Student: The target is a MarR family transcriptional regulator from a Saprospiraceae bacterium: MPGSSSQVSIEKKHEISGFTLEKTVKLMKLTFSRILLMHQDVDVTVDQWVVMHILCKHQQLSQQELGELTFKDAPTITRIIDLLVQKGLVIRSTDEKDRRRFMIKLTTEGIEKYRFIEPIVQEFRAEAYAGISVDELLMLQNTLNKIFVNLSKQN

The starting minibinder is: MLKAELEYKGKKYEVEFTANRVQAKYFFFQYISIIPDFPDEVDVDSLIDKALEADDNGVVTGELYLKNGNPVLIRIRKVSESR

Backbone model:
């Protein structure tokens, strides 16, 4: 990992390593997974939690919208939703206006499970964000959004 | 790309997010969830829709209505990509 290696000095361009981003996200997910596993009555994976969190904030969404928000292909998001349905935490229904469209929302049990897990998520966040200010988190969120937008074009 | 500005409890916040309607709503809520004491329940959907339909560099202003409080003034600008 050399610091400046080429023409950076002309405009002082700073690069962030994609490897650093990748390993940080992997470690966060691993750590969060381990915290969830320490609570045997949780029985929800990180990916399942993310779907539940989104549904809590948006009440109901189509399966396609969930795939877009989570950046997961259709087979992957379908499997996650199927598992949540099997656990009784979400319900899948057809849209009355368009029967080709599945609408997904939390069940009453799903909402209760979400509330049960929420303080465990805060435990993870307290550990992961220790020593990081609110302003730094806001800046990080904005920076990640910009990178995502820059790269969101398919071609 | 959309750029939103708001002021809450005397501090100004800026959030930049995608022009994609579904992603914009989610990114906005992720950003405001970091702001201390900001209410969880805000309805930004109509303002985002108006901003997406605006001319390049158009500014949409509106109010985010808090459940039991004064509204928060928000400005959303569509960042031009015409060239």
């Amino acid at each position: 990992m050399p610091g400046s290696s080429s023409q950076v000095s002309i405009e002082k361009k700073h690069e962030i390593s994609g490897f650093t981003l990748e390993k940080t996200v992997k470690l966060m997910k691993l750590t969060f997974s381990r915290i969830l596993l320490m609570h045997q009555d949780v029985d929800v994976t990180v990916d399942q939690w993310v779907v539940m969190h989104i549904l809590c904030k948006h009440q109901q969404l189509s399966q396609q919208e969930l795939g877009e928000l989570t950046f997961k292909d259709a087979p992957t998001i379908t499997r996650i939703i199927d598992l949540l349905v099997q656990k009784g935490l979400v319900i899948r229904s057809t849209d009355e206006k368009d029967r080709r469209r599945f609408m997904i929302k939390l069940t009453t049990e799903g909402i209760e499970k979400y509330r049960f897990i929420e303080p465990i998520v805060q435990e993870f966040r307290a550990e992961a964000y220790a020593g990081i200010s609110v302003d730094e988190l806001l800046m990080l969120q904005n920076t990640l959004n910009k990178i995502f937008v820059n790269l969101s074009k398919q071609n | 790309m959309l750029k939103a500005e708001l002021e809450y409890k005397g501090k100004k916040y800026e959030v930049e997010f995608t022009a994609n309607r579904v992603q914009a709503k989610y990114f906005f809520f992720q950003y405001i969830s970091i702001i201390p004491d900001f209410p969880d329940e805000v309805d930004v959907d109509s303002l985002i829709d108006k901003a997406l339909e605006a001319d390049d560099n158009g500014v949409v202003t509106g109010e985010l209505y808090l459940k039991n409080g004064n509204p928060v003034l928000i400005r959303i600008r569509k960042v031009s990509e015409s060239r």

Tutor: All the structures and binding effects we discuss are predicted rather than measured.

Student: The first round is F17->L, in the binder's second strand, where phenylalanine only grazes target V149. Is complex formation favoured or disfavoured?

Tutor: Favoured, in the prediction, so this becomes the working design. Leucine also just brushes V149, so the contacts don't explain the gain.

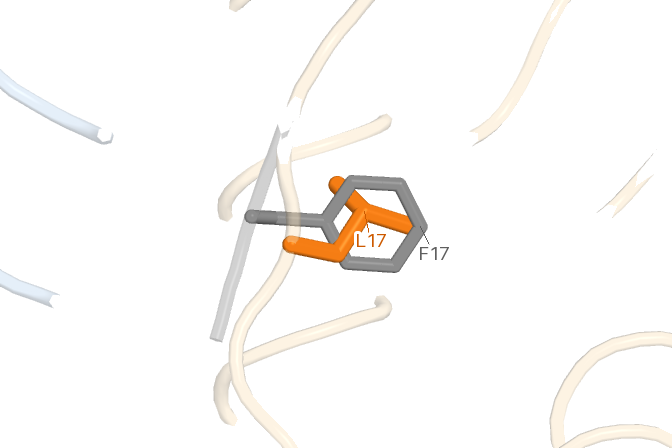
F17->L, with no target residue close enough to draw; close-ups show old side chains in gray, new ones in orange and target residues in blue. Throughout, dashed lines are the polar contacts of just the one model drawn; the text follows the consensus of the predictions, so the two can differ.

Student: V22, in the binder's first helix, rests against target E65 and L69. Is binding worse after V22->L?

Tutor: No, it is predicted to be better, and the working design takes L22. Leucine keeps those neighbours and reaches target L61, probably filling a nonpolar patch more fully. Elsewhere, binder Y13 gains a hydrogen bond to target D135, V15 meets target N142 and I35 meets target L138, while K25 leaves target H58.

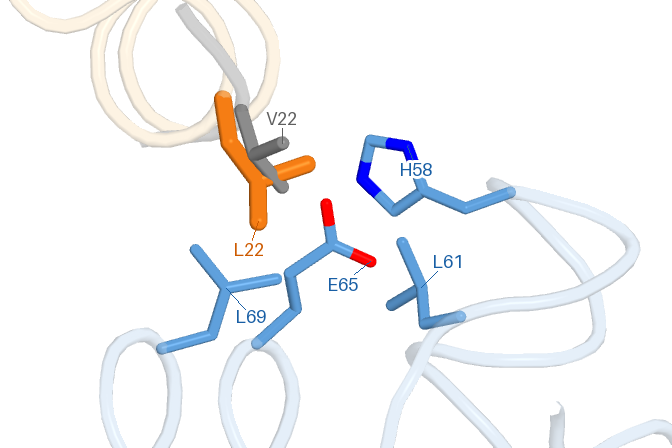
V22->L with target H58, L61, E65 and L69.

Student: F29, in the same helix, lies against target K57. Is F29->Y an improvement?

Tutor: No, it's predicted to be on par, so F29 stays. The hydroxyl adds a hydrogen bond to K57, but an exposed lysine may be just as well served by water.

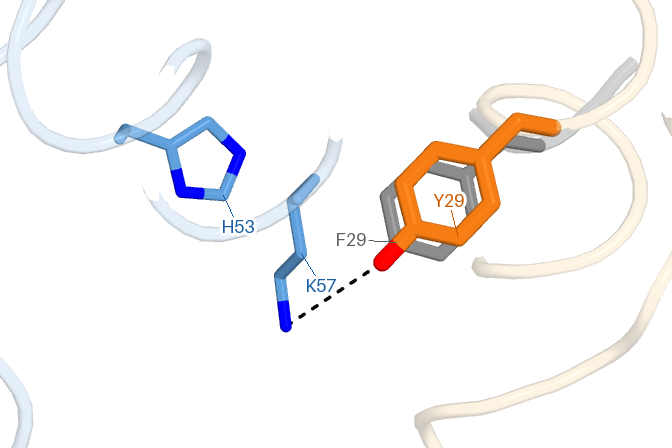
F29->Y with target H53 and K57.

Student: Binder loop residue E41 has no steady target contact. Does E41->N favour or disfavour the complex?

Tutor: Neither, as modelled, and we keep E41. Asparagine finds no partner either, so the charge seems unimportant. Binder T18 touches target V149, without evident benefit.

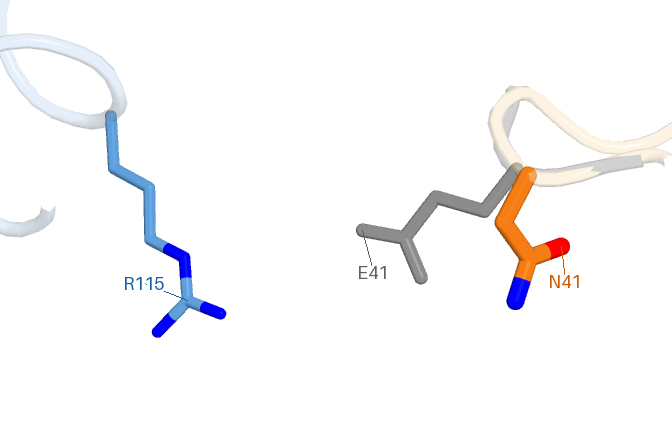
E41->N with target R115.

Student: Does E41->M, at that same unengaged position, make a worse binder?

Tutor: No, expected binding is about the same, and the working design stands. Methionine reaches target C56, K57 and Y114, but perhaps pinning a flexible side chain costs what those contacts earn.

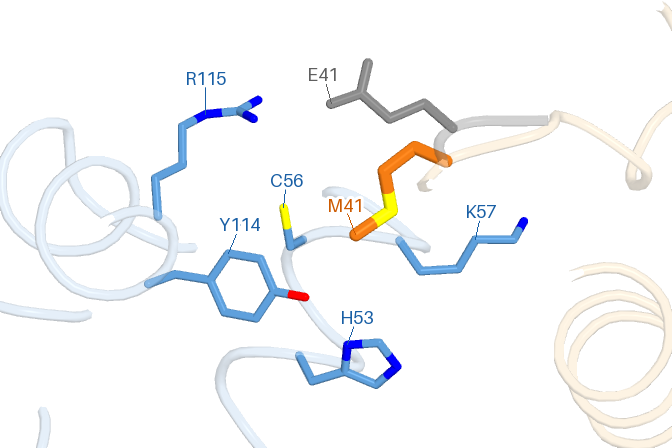
E41->M with target H53, C56, K57, Y114 and R115.

Student: K25, in the binder's first helix, now has no lasting target contact. Is K25->M an improvement?

Tutor: No, it's computed to be level, so lysine remains. Methionine doesn't engage the target either, which likely explains the tie.

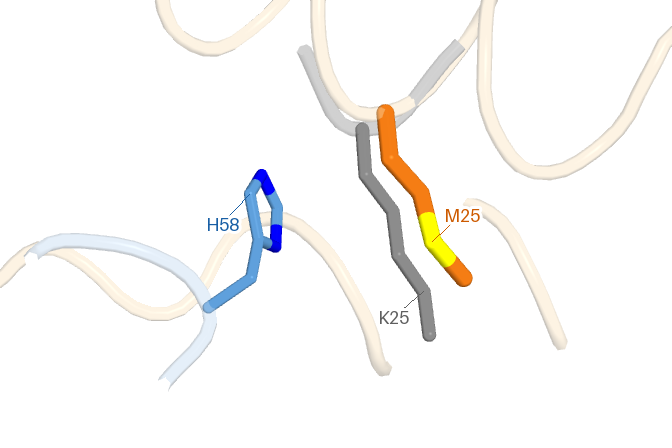
K25->M with target H58.

Student: F27, also in that helix, sits against target N145 and F148. Is the complex favoured or disfavoured by F27->R?

Tutor: Strongly disfavoured in the prediction, so we drop it. Arginine hydrogen-bonds to N145 but loses F148, suggesting that a charged group cannot replace nonpolar contact here. The binder's Y13 hydrogen bond and its V15 and I35 contacts go too. New links from binder E16, N20 and Y31 to target K146, E68 and N142, respectively, don't compensate.

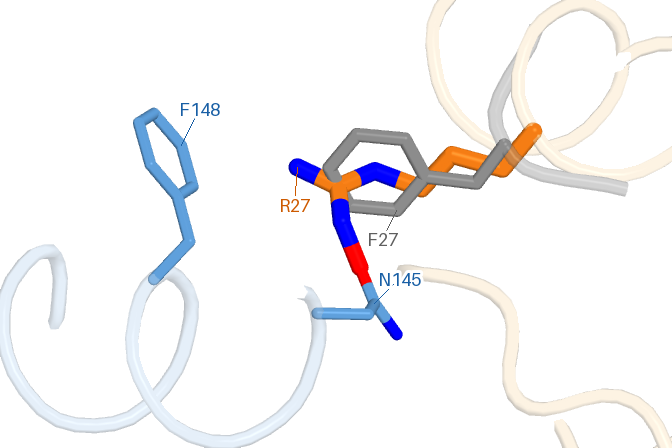
F27->R with target N145 and F148.

Student: Binder strand residue E16 touches target K146, and its backbone hydrogen-bonds to target N142. Is binding worse with E16->D?

Tutor: No, it's predicted to be about equal, and E16 stays. Aspartate retains both contacts and shows a backbone bond to target N145. Side-chain length probably matters little when the backbone does the bonding.

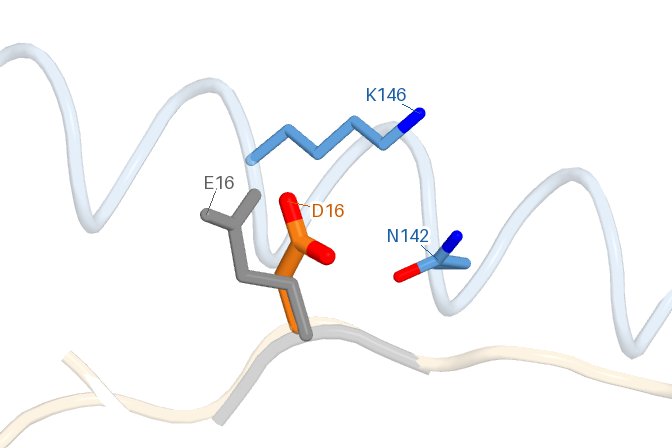
E16->D with target N142 and K146.

Student: Back at binder E41, which lacks a steady partner, is E41->S an improvement?

Tutor: No, the prediction puts it on par, so nothing changes. Serine makes no stable contact, and this loop position appears indifferent to size and charge.

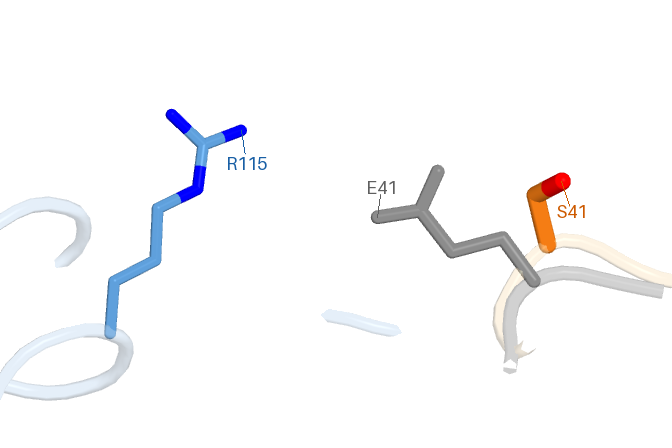
E41->S with target R115.

Student: Does K25->R, replacing the binder's unengaged lysine, favour or disfavour the complex?

Tutor: Neither, by the prediction, and K25 remains. Arginine, like methionine, gets no steady hold, so this position probably contributes little.

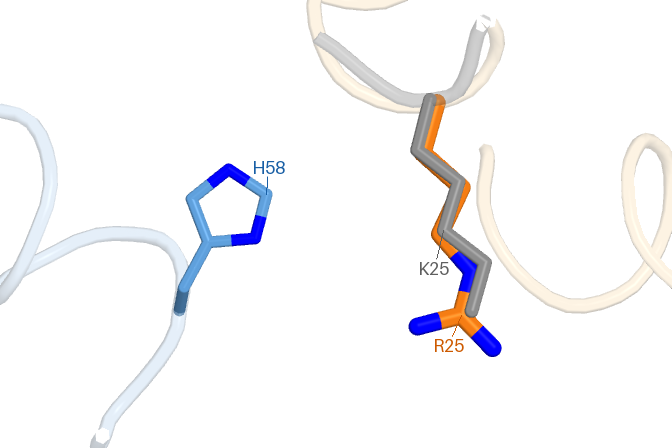
K25->R with target H58.

Student: With F27->M, the binder's ring against target N145 and F148 becomes a flexible chain. Is binding worse?

Tutor: No, it's predicted to be better, and M27 joins the working design. Methionine keeps both contacts, and binder T18 now meets F148. Given the arginine result, I infer that the site prefers a nonpolar side chain, and that a pliable one fits better than a ring.

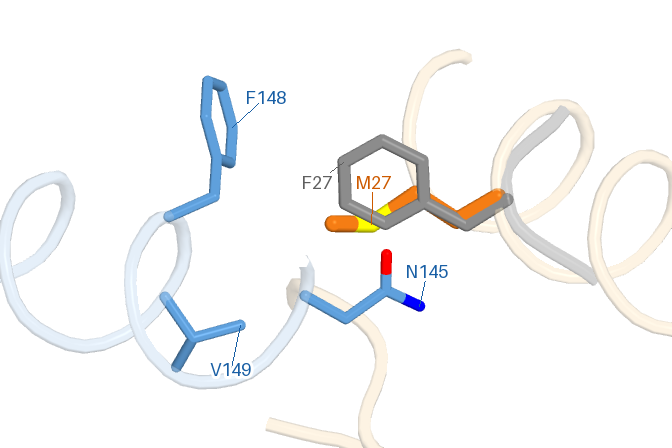
F27->M with target N145, F148 and V149.

Student: V15, on the binder's second strand, leans on target N142. Is V15->T an improvement?

Tutor: No, modelled binding is on par, so valine stays. Threonine keeps that contact and hydrogen-bonds to target N145, but binder E16 loses a backbone bond to the same residue. The exchange may simply cancel out.

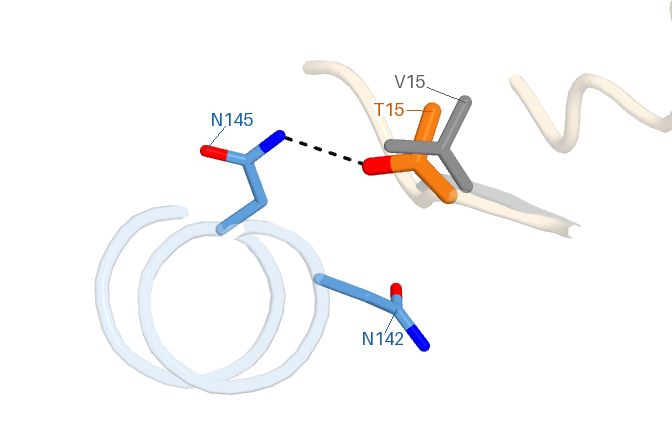
V15->T with target N142 and N145.

Student: Binder helix residue Q23 hydrogen-bonds to the backbone of target E68 and touches target F148. Does Q23->F favour or disfavour the complex?

Tutor: Neither, as computed, and we keep Q23. The ring lies against target E68, L69 and F148, plausibly making up for the lost hydrogen bond with nonpolar contact.

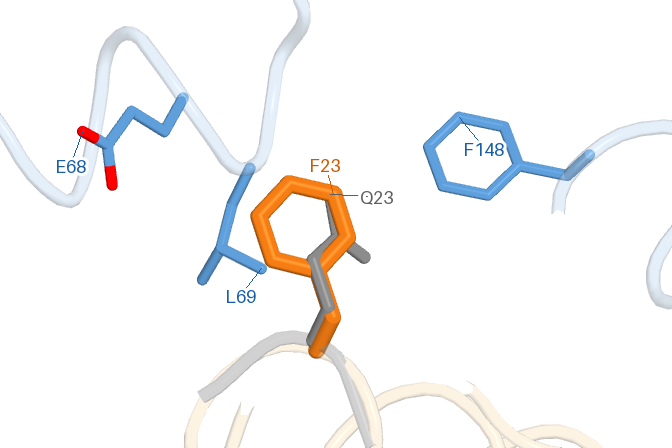
Q23->F with target E68, L69 and F148.

Student: S33, in the binder's first helix, has no steady target contact. Is binding worse after S33->E?

Tutor: Yes, it's predicted to be worse, so serine stays. Glutamate forms a salt bridge with target K57, but binder Y13 loses its bond to D135, V15 leaves N142 and T18 leaves F148. The new pairing may shift the binder away from those contacts.

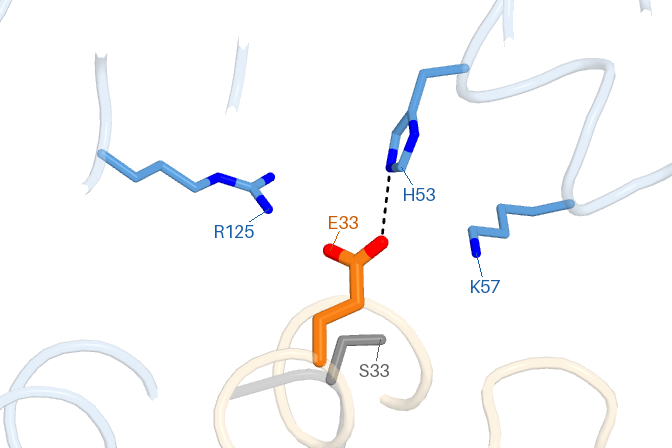
S33->E with target H53, K57 and R125.

Student: Binder F29 still lies against target K57. Is F29->Y an improvement now that M27 is present?

Tutor: No, it's again predicted to be on par, and F29 remains. The hydrogen bond to K57 returns, apparently adding little to the ring's contact.

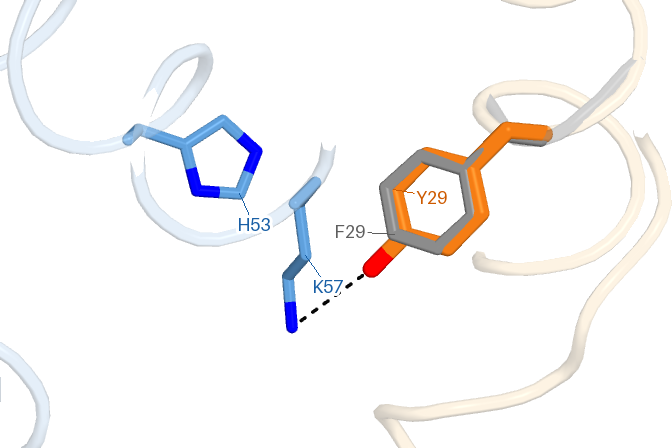
F29->Y with target H53 and K57.

Student: Binder loop residue I35 nestles against target L138. Is the complex favoured or disfavoured by I35->K?

Tutor: Heavily disfavoured in the prediction, so I35 stays. Lysine still touches L138, and binder D40 gains a backbone hydrogen bond to target K57. The likely cost is putting a charge against a nonpolar patch.

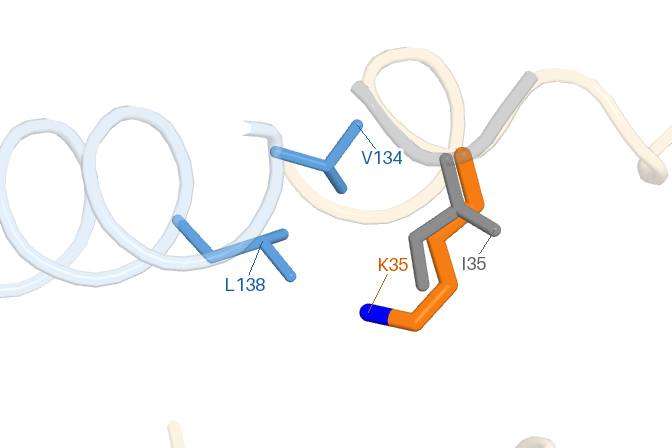
I35->K with target V134 and L138.

Student: Which design is best overall?

Tutor: The one carrying F17->L, V22->L and F27->M. It is predicted to bind far better than the start, with a confidently modelled interface: MLKAELEYKGKKYEVELTANRLQAKYMFFQYISIIPDFPDEVDVDSLIDKALEADDNGVVTGELYLKNGNPVLIRIRKVSESR

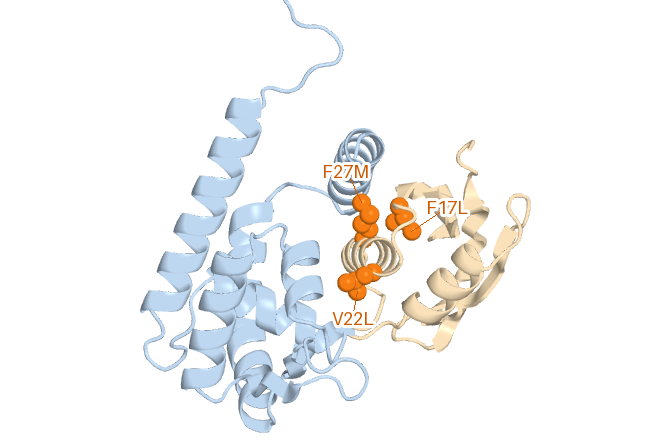
The final complex, with the target pale blue, the binder pale orange and side chains that differ from the start as orange spheres.

Student: So what does this target want from a binder?

Tutor: The predictions favour nonpolar contact: leucine at binder position 22 against target L61 and L69, methionine at 27 against target F148, and isoleucine at 35 against target L138. Leucine at 17 is also preferred, for unclear reasons. Binder Y26, Y31 and I34 cover more of the target's nonpolar surface, while the backbone of E14 and E16 hydrogen-bonds to target N142, though those rings, I34 and E14 go untested.

Binder positions 25 and 41 look tolerant, 15, 16 and 29 accept similar residues, and 23 takes glutamine or phenylalanine. The predictions argue against positive charge at 27 or 35 and glutamate at 33, and suggest that an extra hydrogen bond or salt bridge is not enough by itself.